Scientist: The target is a response regulator from Nitrospirales, possibly just one domain of it.

Target sequence: MSIRPPQNIYILLVDDDPAVRRSTRLILEHEGYNCREADGGVEALTLLDEGLSVDVIVTDLHMPIINGLNFLKALSYRVHGQGIRIILMSGNLNKDIERQLLEWGAFAILEKPLDYPKFLMALSLALEDPQLNS

Starting binder sequence: ELAYFSEQAYRKMAKFLPGSEGEAFMREVRRIRDKIRVYILNDGSLLVRDEETGEEYVIPLSSVREVVRELRDVLEEIARRYRQ

The two are predicted to dock like this:
């Protein structure tokens, strides 16, 4: 649920499963968000290094090639100070890993599978600004 | 079984509270965050669980401002148990 129109809101969606990535994108576009996709952590970091500007990064942690915590650290370094929030998706977490992820820059962690209302509440918390002309 | 919010997320939430209530909210969060868990349920509501007692509080899906106000009330109730 969004209080303001998402007309200029851009989300980077990172997931190595193309079916999951597509279904998630459809949800976001139905709500009027603009989406950019990455098929994994390396592509996501490359896009950011090339100057991609987004408002939120929604990313799966369980991806080949790059360690999830190291990936989060690399994301956080690139978005530091820009007001960009990182929402993590995972189907398999434990308490110690969750603490580390939140300490290293995750805004929120969502347990998969993502239902529509859960996902939209997380986005609303990440994107809404009670103090500005939005 | 788990989703919870960073301190960054709680600071964002605190901005929805009036006056000095945001700073009070953050003080309570810091005191109790290791003793609670906050989840977003599949219907978009929040679940707050007191990990020491097992008590659970559900905050229905609503506007962000209303959800944060209710979260503040739940956290204040839980925090009362941990004051000396």
């Amino acid at each position: 649920m969004s209080i303001r129109p998402p007309q200029n809101i851009y989300i980077l969606l990172v997931d190595d499963d193309p079916a999951v990535r597509r279904s998630t994108r459809l949800i976001l576009e139905h709500e009027g968000y603009n989406c950019r996709e990455a098929d994994g952590g390396v592509e996501a970091l490359t896009l950011l290094d090339e100057g991609l500007s987004v408002d939120v990064i929604v990313t799966d942690l369980h991806m080949p090639i790059i360690n999830g915590l190291n990936f989060l650290k690399a994301l956080s370094y690139r978005v530091h100070g820009q007001g960009i929030r990182i929402i993590l998706m995972s189907g398999n977490l434990n308490k110690d890993i969750e603490r580390q992820l939140l300490e290293w820059g995750a805004f929120a962690i969502l347990e998969k599978p993502l239902d529509y209302p859960k996902f939209l509440m997380a986005l609303s918390l990440a994107l809404e600004d009670p103090q500005l002309n939005s | 079984e788990l989703a919870y919010f960073s301190e960054q997320a709680y600071r964002k939430m605190a901005k929805f509270l009036p006056g000095s209530e945001g700073e009070a909210f953050m003080r309570e969060v810091r005191r109790i965050r290791d003793k609670i868990r906050v989840y977003i349920l599949n219907d978009g509501s929040l679940l707050v669980r007191d990990e020491e007692t097992g008590e659970e509080y559900v905050i229905p899906l609503s506007s962000v401002r209303e959800v944060v106000r209710e979260l503040r009330d739940v956290l204040e109730e839980i925090a009362r148990r941990y004051r000396q």

Colleague: All the structures and outcomes here are computed predictions, and none has been checked by experiment.

Scientist: What does E1→M do? The binder's E1, in its first strand, makes a backbone hydrogen bond to target E111.

Colleague: The modelled interaction gets weaker, so the starting design remains the running best. The variant cannot be placed reliably on the target, which leaves the cause unclear.

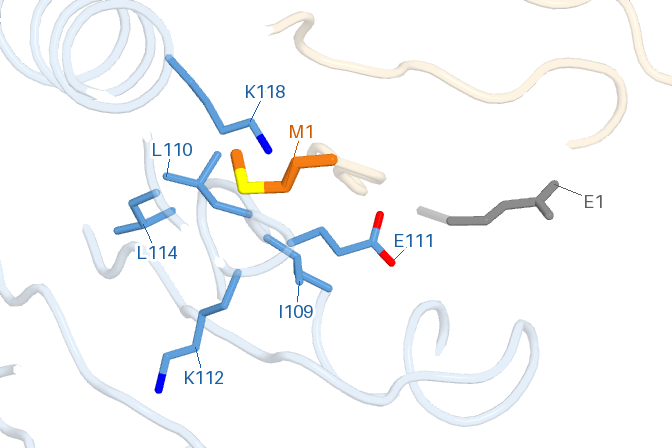
Close-up of E1→M laid onto the earlier design's pose, with the old side chain gray, the new one orange and target residues, including L110, E111 and K118, blue. Dashes in these pictures mark polar contacts in a single prediction; some don't hold up in repeat predictions, and the text doesn't count them.

Scientist: And E1→M + A9→M + K12→H? In the binder's first helix, A9 touches target F107. K12 also touches F107, hydrogen-bonds to the backbone of L125, A126 and E128, and lies near the like-charged R85.

Colleague: This variant is favored by the calculation and becomes the running best. Binder M1 rests against target L110 and K118, and M9 reaches F107, L125 and A126. H12 keeps F107 and the bonds to A126 and E128. Fuller hydrophobic packing and less repulsion from R85 may both help, but neither helix mutation is tested alone.

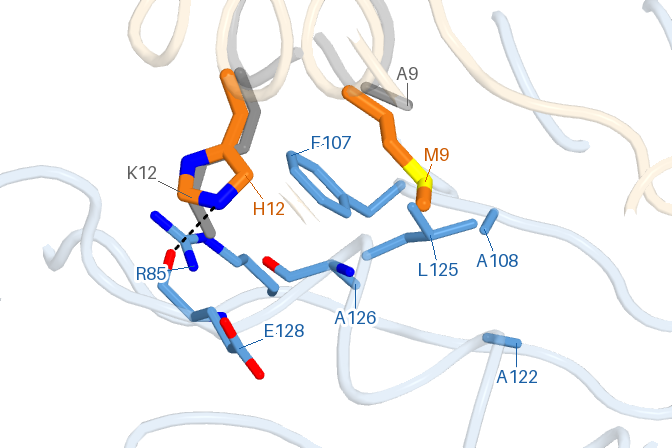
Close-up of K12→H and A9→M with target R85, F107, L125, A126 and E128.

Scientist: What about L2→F? Binder L2 lies against target E111, and their backbones pair.

Colleague: That variant is less likely to bind, by the model. F2 keeps the pairing and adds a hydrogen bond to E111, while binder L61 loses target M121. The contacts offer no clear explanation.

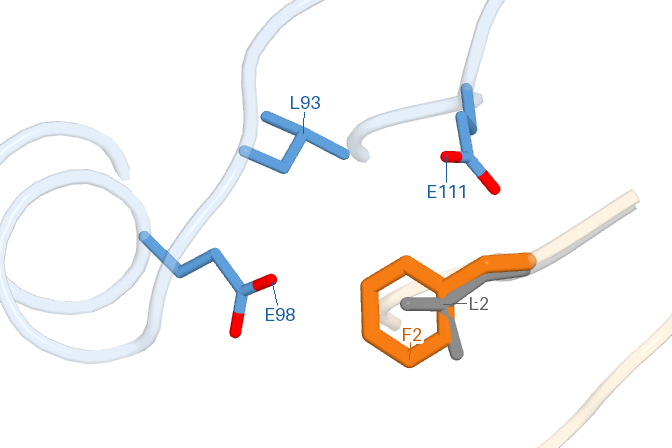
Close-up of L2→F with target L93, E98 and E111.

Scientist: How does S6→K fare? Binder S6, in the loop after the first strand, pairs with the backbone of target F107 and bonds to it through its hydroxyl too.

Colleague: It is predicted to be strongly deleterious, and no dependable binding pose emerges. A long, charged lysine probably cannot reproduce serine's short-range hydrogen bond in that space.

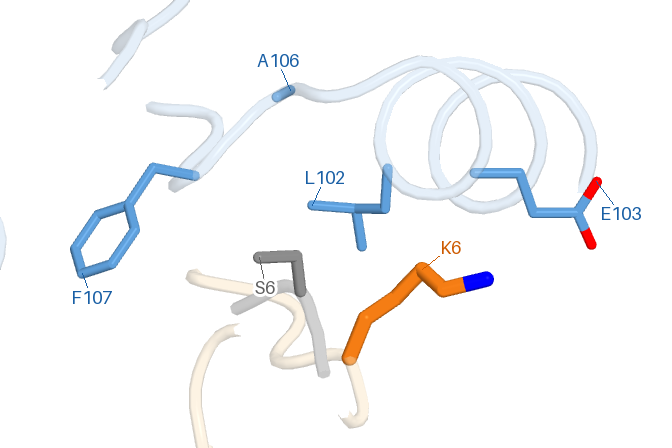
Close-up of S6→K with target L102, A106 and F107.

Scientist: Suppose we take F5→Y + S6→N + L61→A. Binder F5 only grazes target L102, F107, A108 and L125, S6 bonds to F107, and L61, in a later loop, touches M121.

Colleague: The modelled interaction gets much weaker, and the binder's position becomes uncertain. Losing serine is a suspect again, but the added hydroxyl at position 5 or the shortened side chain at 61 could also be responsible.

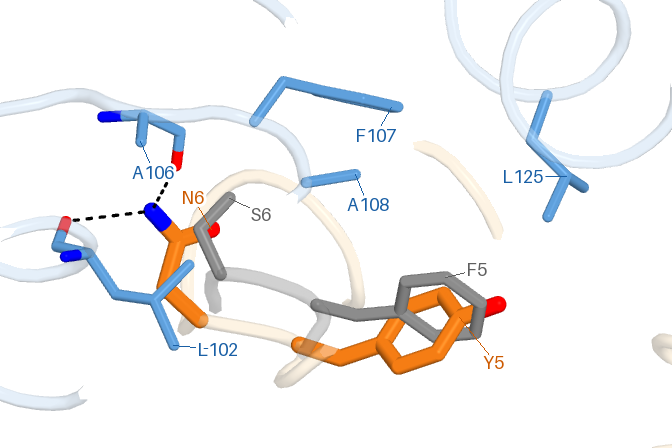
Close-up of S6→N and F5→Y with target L102, F107, A108 and L125.

Scientist: What happens with H12→Y? Binder H12 sits against target F107 and A126 and hydrogen-bonds to the backbone of A126 and E128.

Colleague: The calculation strongly disfavors it and finds no convincing placement. Both lysine and histidine offer nitrogen donors to the target backbone here. Tyrosine's larger ring probably cannot put its hydroxyl in an equivalent spot.

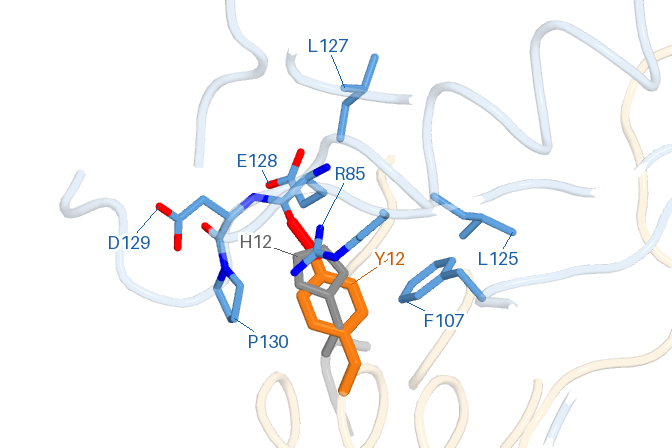
Close-up of H12→Y with target R85, F107, L125 and E128.

Scientist: And Y4→V? Binder Y4, in the first strand, contacts target L93, E98 and I109, pairing with the I109 backbone.

Colleague: This one is much more likely to bind, by the model, and becomes the running best. V4 keeps the pairing and touches E98, L102 and I109. Binder R37 now meets target K95 and forms a salt bridge with E98. Valine suits strands, and its smaller size may make room for that bridge.

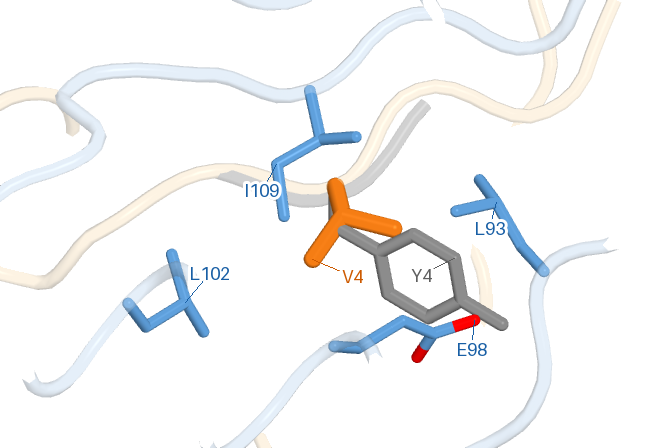
Close-up of Y4→V with target L93, E98, L102 and I109.

Scientist: With that valine in place, what about L2→M? Binder L2 still rests on target E111 and pairs with its backbone.

Colleague: The mutation is predicted to be deleterious, so leucine stays. M2 retains the E111 contacts and reaches L93. Its flexibility may carry a cost, but the contacts themselves don't account for the decline.

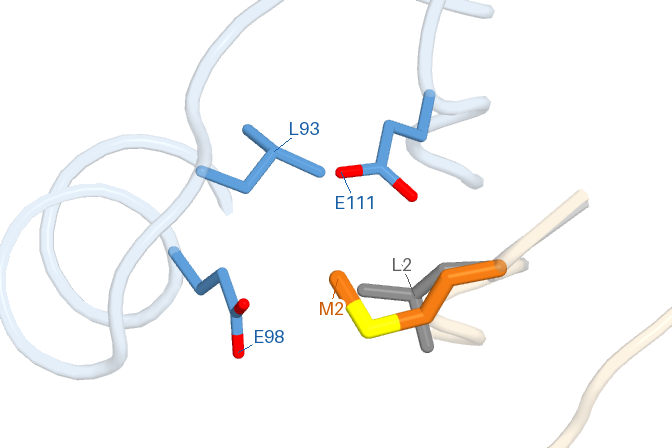
Close-up of L2→M with target L93, E98 and E111.

Scientist: Does Q8→S matter? Binder Q8, in the first helix, leans on target F107.

Colleague: It is predicted to be neutral, and the running best keeps glutamine. Serine also touches F107, which suggests that the longer side chain contributes little.

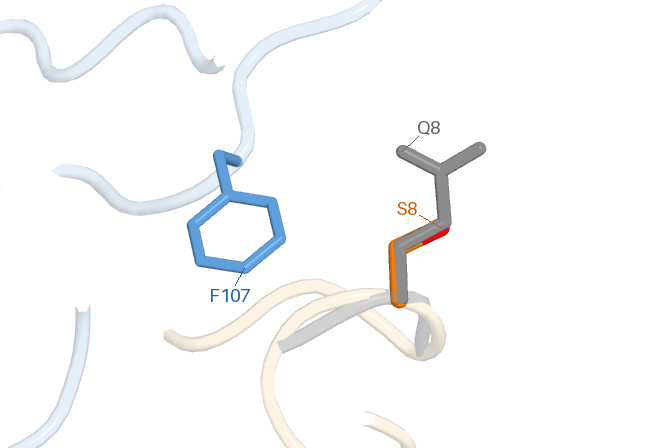
Close-up of Q8→S with target F107.

Scientist: What comes of G44→L? Binder G44, in the third strand, hardly reaches target M121.

Colleague: The modelled interaction gets stronger, making this the running best. L44 settles against target P117 and K118, although binder N42 loses its packing against K118 and binder V67 loses M121. Leucine probably covers nonpolar surface that glycine leaves open, including the hydrocarbon part of the lysine.

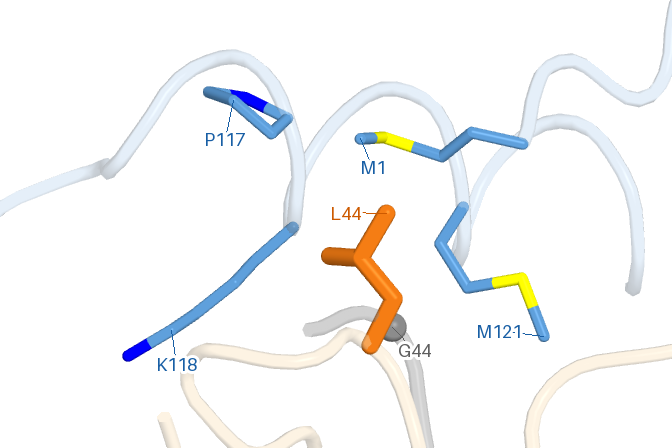
Close-up of G44→L with target P117, K118 and M121.

Scientist: And R65→E? Binder R65, in the third helix, hydrogen-bonds to the backbone of target P130.

Colleague: The predicted interaction is essentially unchanged, and arginine stays. E65 has no lasting target contact. Elsewhere, binder M13 gains target L125, and binder K15 approaches the like-charged R85. The bond to P130 seems dispensable.

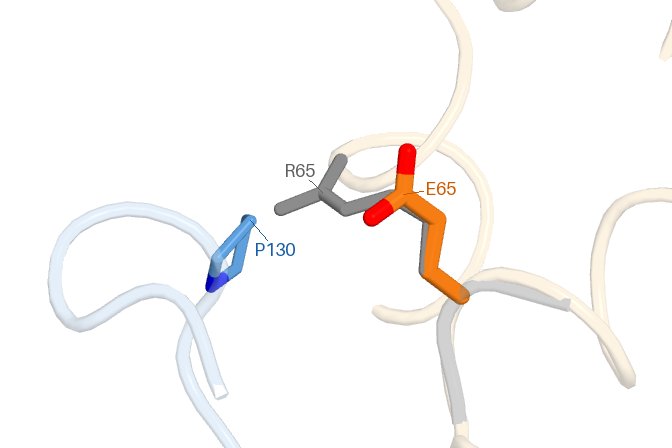
Close-up of R65→E with target P130.

Scientist: How about R33→K + L44→F + V64→F? Binder R33, in the second helix, just brushes target L102. L44 touches P117 and K118, and V64, in the third helix, touches S124, L125 and E128.

Colleague: Together they are strongly disfavored by the calculation. K33 makes no steady contact, F44 adds M121, and F64 loses S124. Binder L46 and L61 also lose target L125 and M121, and H12 loses its bond to A126. The rings may prop the surfaces apart, though no single mutation can be blamed.

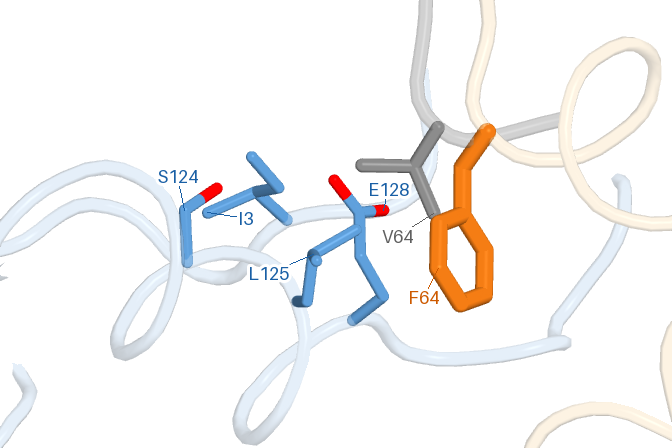
Close-up of V64→F with target S124, L125 and E128.

Scientist: What does F5→D do? Binder F5 makes only glancing contact with target L102, F107, A108 and L125.

Colleague: The variant is far less likely to bind, by the model, and has no well-defined pose. Aspartate puts a charge in hydrophobic surroundings and is a poor strand former. Phenylalanine may also support the binder's own fold, so sparse target contact need not mean a position is free to change.

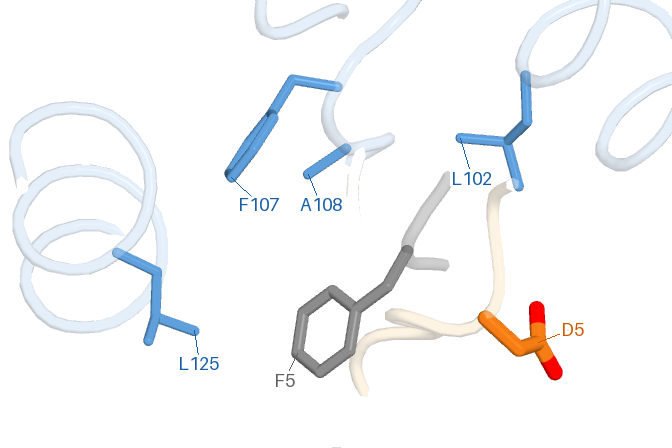
Close-up of F5→D with target L102, F107, A108 and L125.

Scientist: And D34→S? Binder D34, in the second helix, hydrogen-bonds through its backbone to target K95.

Colleague: The calculation shows no real preference, so aspartate stays. S34 makes the same bond, as one might expect for a backbone contact. Binder L2 slips away from target L93 with no evident penalty.

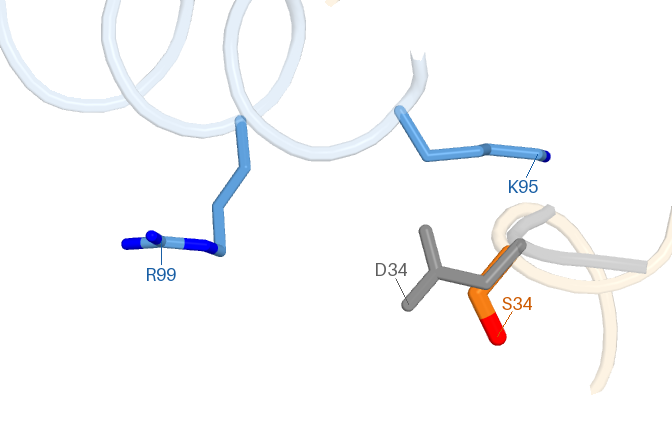
Close-up of D34→S with target K95 and R99.

Scientist: What about L2→W? In the running best, binder L2 touches target L93 and E111 and pairs with the E111 backbone.

Colleague: It is predicted to be neutral, and leucine is retained. W2 adds I109, L110 and another hydrogen bond to E111, but binder D34 loses its bond to target K95 and R37 no longer rests against it. These changes may cancel. Since phenylalanine and methionine are both disfavored, size alone cannot explain this position.

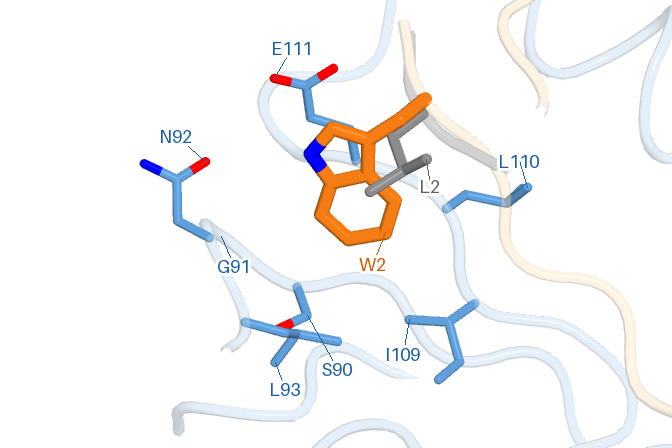
Close-up of L2→W with target L93, I109, L110 and E111.

Scientist: How does A3→K turn out? Binder A3, in the first strand, lightly touches target I109 and L110.

Colleague: The modelled interaction weakens sharply, and the binder cannot be positioned with any certainty. Lysine would probably bury its charge among hydrophobic residues beside the paired strands.

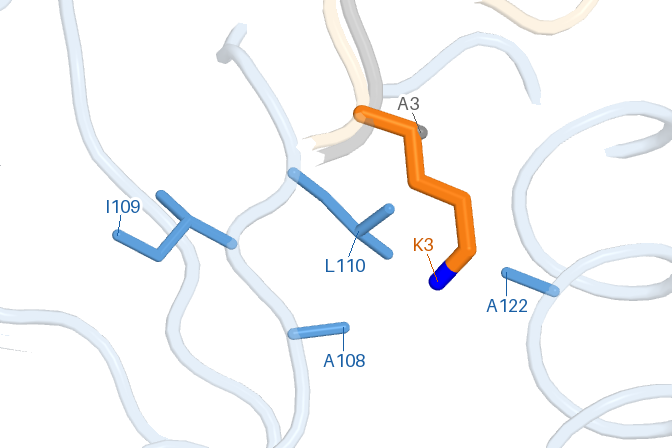
Close-up of A3→K with target A108, I109, L110 and A122.

Scientist: And S62→D? Binder S62 lies in a loop and has no consistent contact with the target.

Colleague: The variant is about as likely to bind, by the model, and is not carried forward. D62 makes no steady contact either, so the new charge presumably faces solvent.

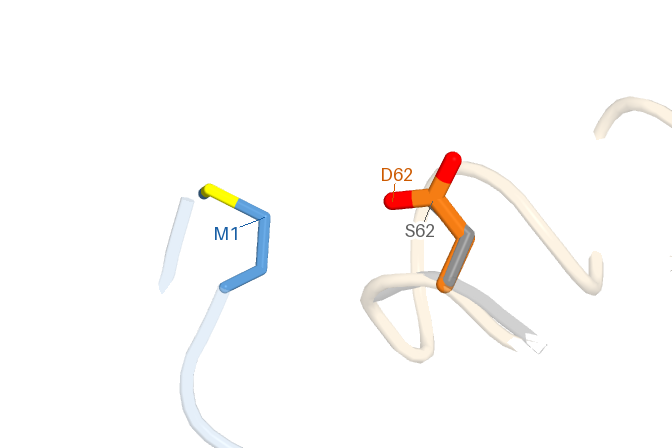
Close-up of S62→D with the target's M1.

Scientist: What about A3→M + R37→N + I40→L? Binder A3 skims target I109 and L110. In the second strand, R37 bridges to E98 and lies against the like-charged K95, while I40 touches K118, M121 and A122.

Colleague: The combination is predicted to be neutral, leaving the running best as it is. M3 reaches target L110, A122 and L125, N37 hydrogen-bonds to K95 but lacks the salt bridge, and L40 loses A122. Binder L46 also loses target L125, and D34 its bond to K95. Gains may offset losses. That methionine fits here suggests lysine's problem at position 3 is charge more than length.

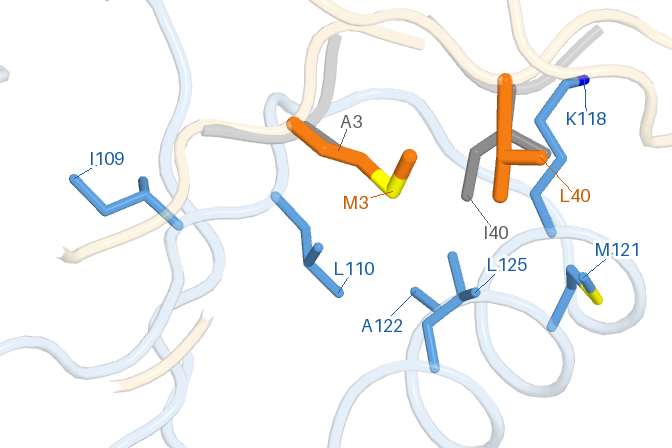
Close-up of I40→L and A3→M with target L110, K118, M121, A122 and L125.

Scientist: Which design comes out best overall?

Colleague: The one carrying E1→M + Y4→V + A9→M + K12→H + G44→L. It is much more likely to bind than the start, by the model, and its interface is predicted with confidence.

Final binder sequence: MLAVFSEQMYRHMAKFLPGSEGEAFMREVRRIRDKIRVYILNDLSLLVRDEETGEEYVIPLSSVREVVRELRDVLEEIARRYRQ

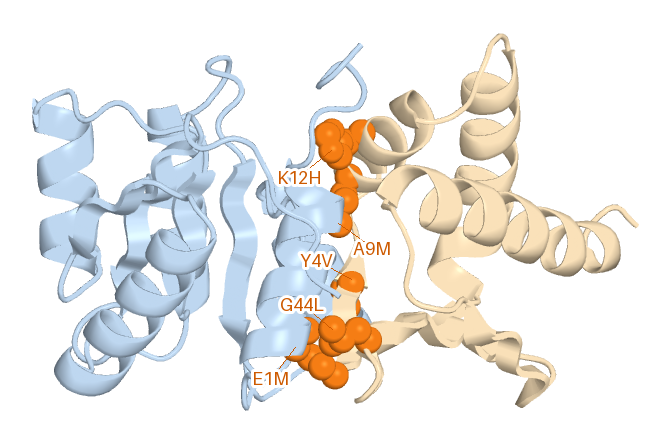
The whole final complex, with the target pale blue, the binder pale orange and side chains that differ from the start as orange spheres.

Scientist: So what does this target want from a binder?

Colleague: The predictions favor a strand whose positions 2, 4 and 6 pair with the backbone of target E111, I109 and F107. They favor leucine at 2, with tryptophan tolerated, a compact valine at 4, and serine at 6. Between these, positions 3 and 5 appear to need nonpolar side chains.

Around target F107, L125 and A126, the favored combination has methionine at binder position 9 and histidine at 12, which bonds to the target backbone. Methionine at 1 is favored only in their company. Along the target helix from P117 to L125, the model favors aliphatic cover from binder I40, L44, L46, L61 and V64, with the clearest evidence for leucine at 44. Binder positions 8, 34, 62 and 65 each tolerate the substitution tried.

The predictions argue against lysine at binder positions 3 or 6, aspartate at 5 and tyrosine at 12. They also caution, less certainly, against placing aromatic rings at 44 and 64 together.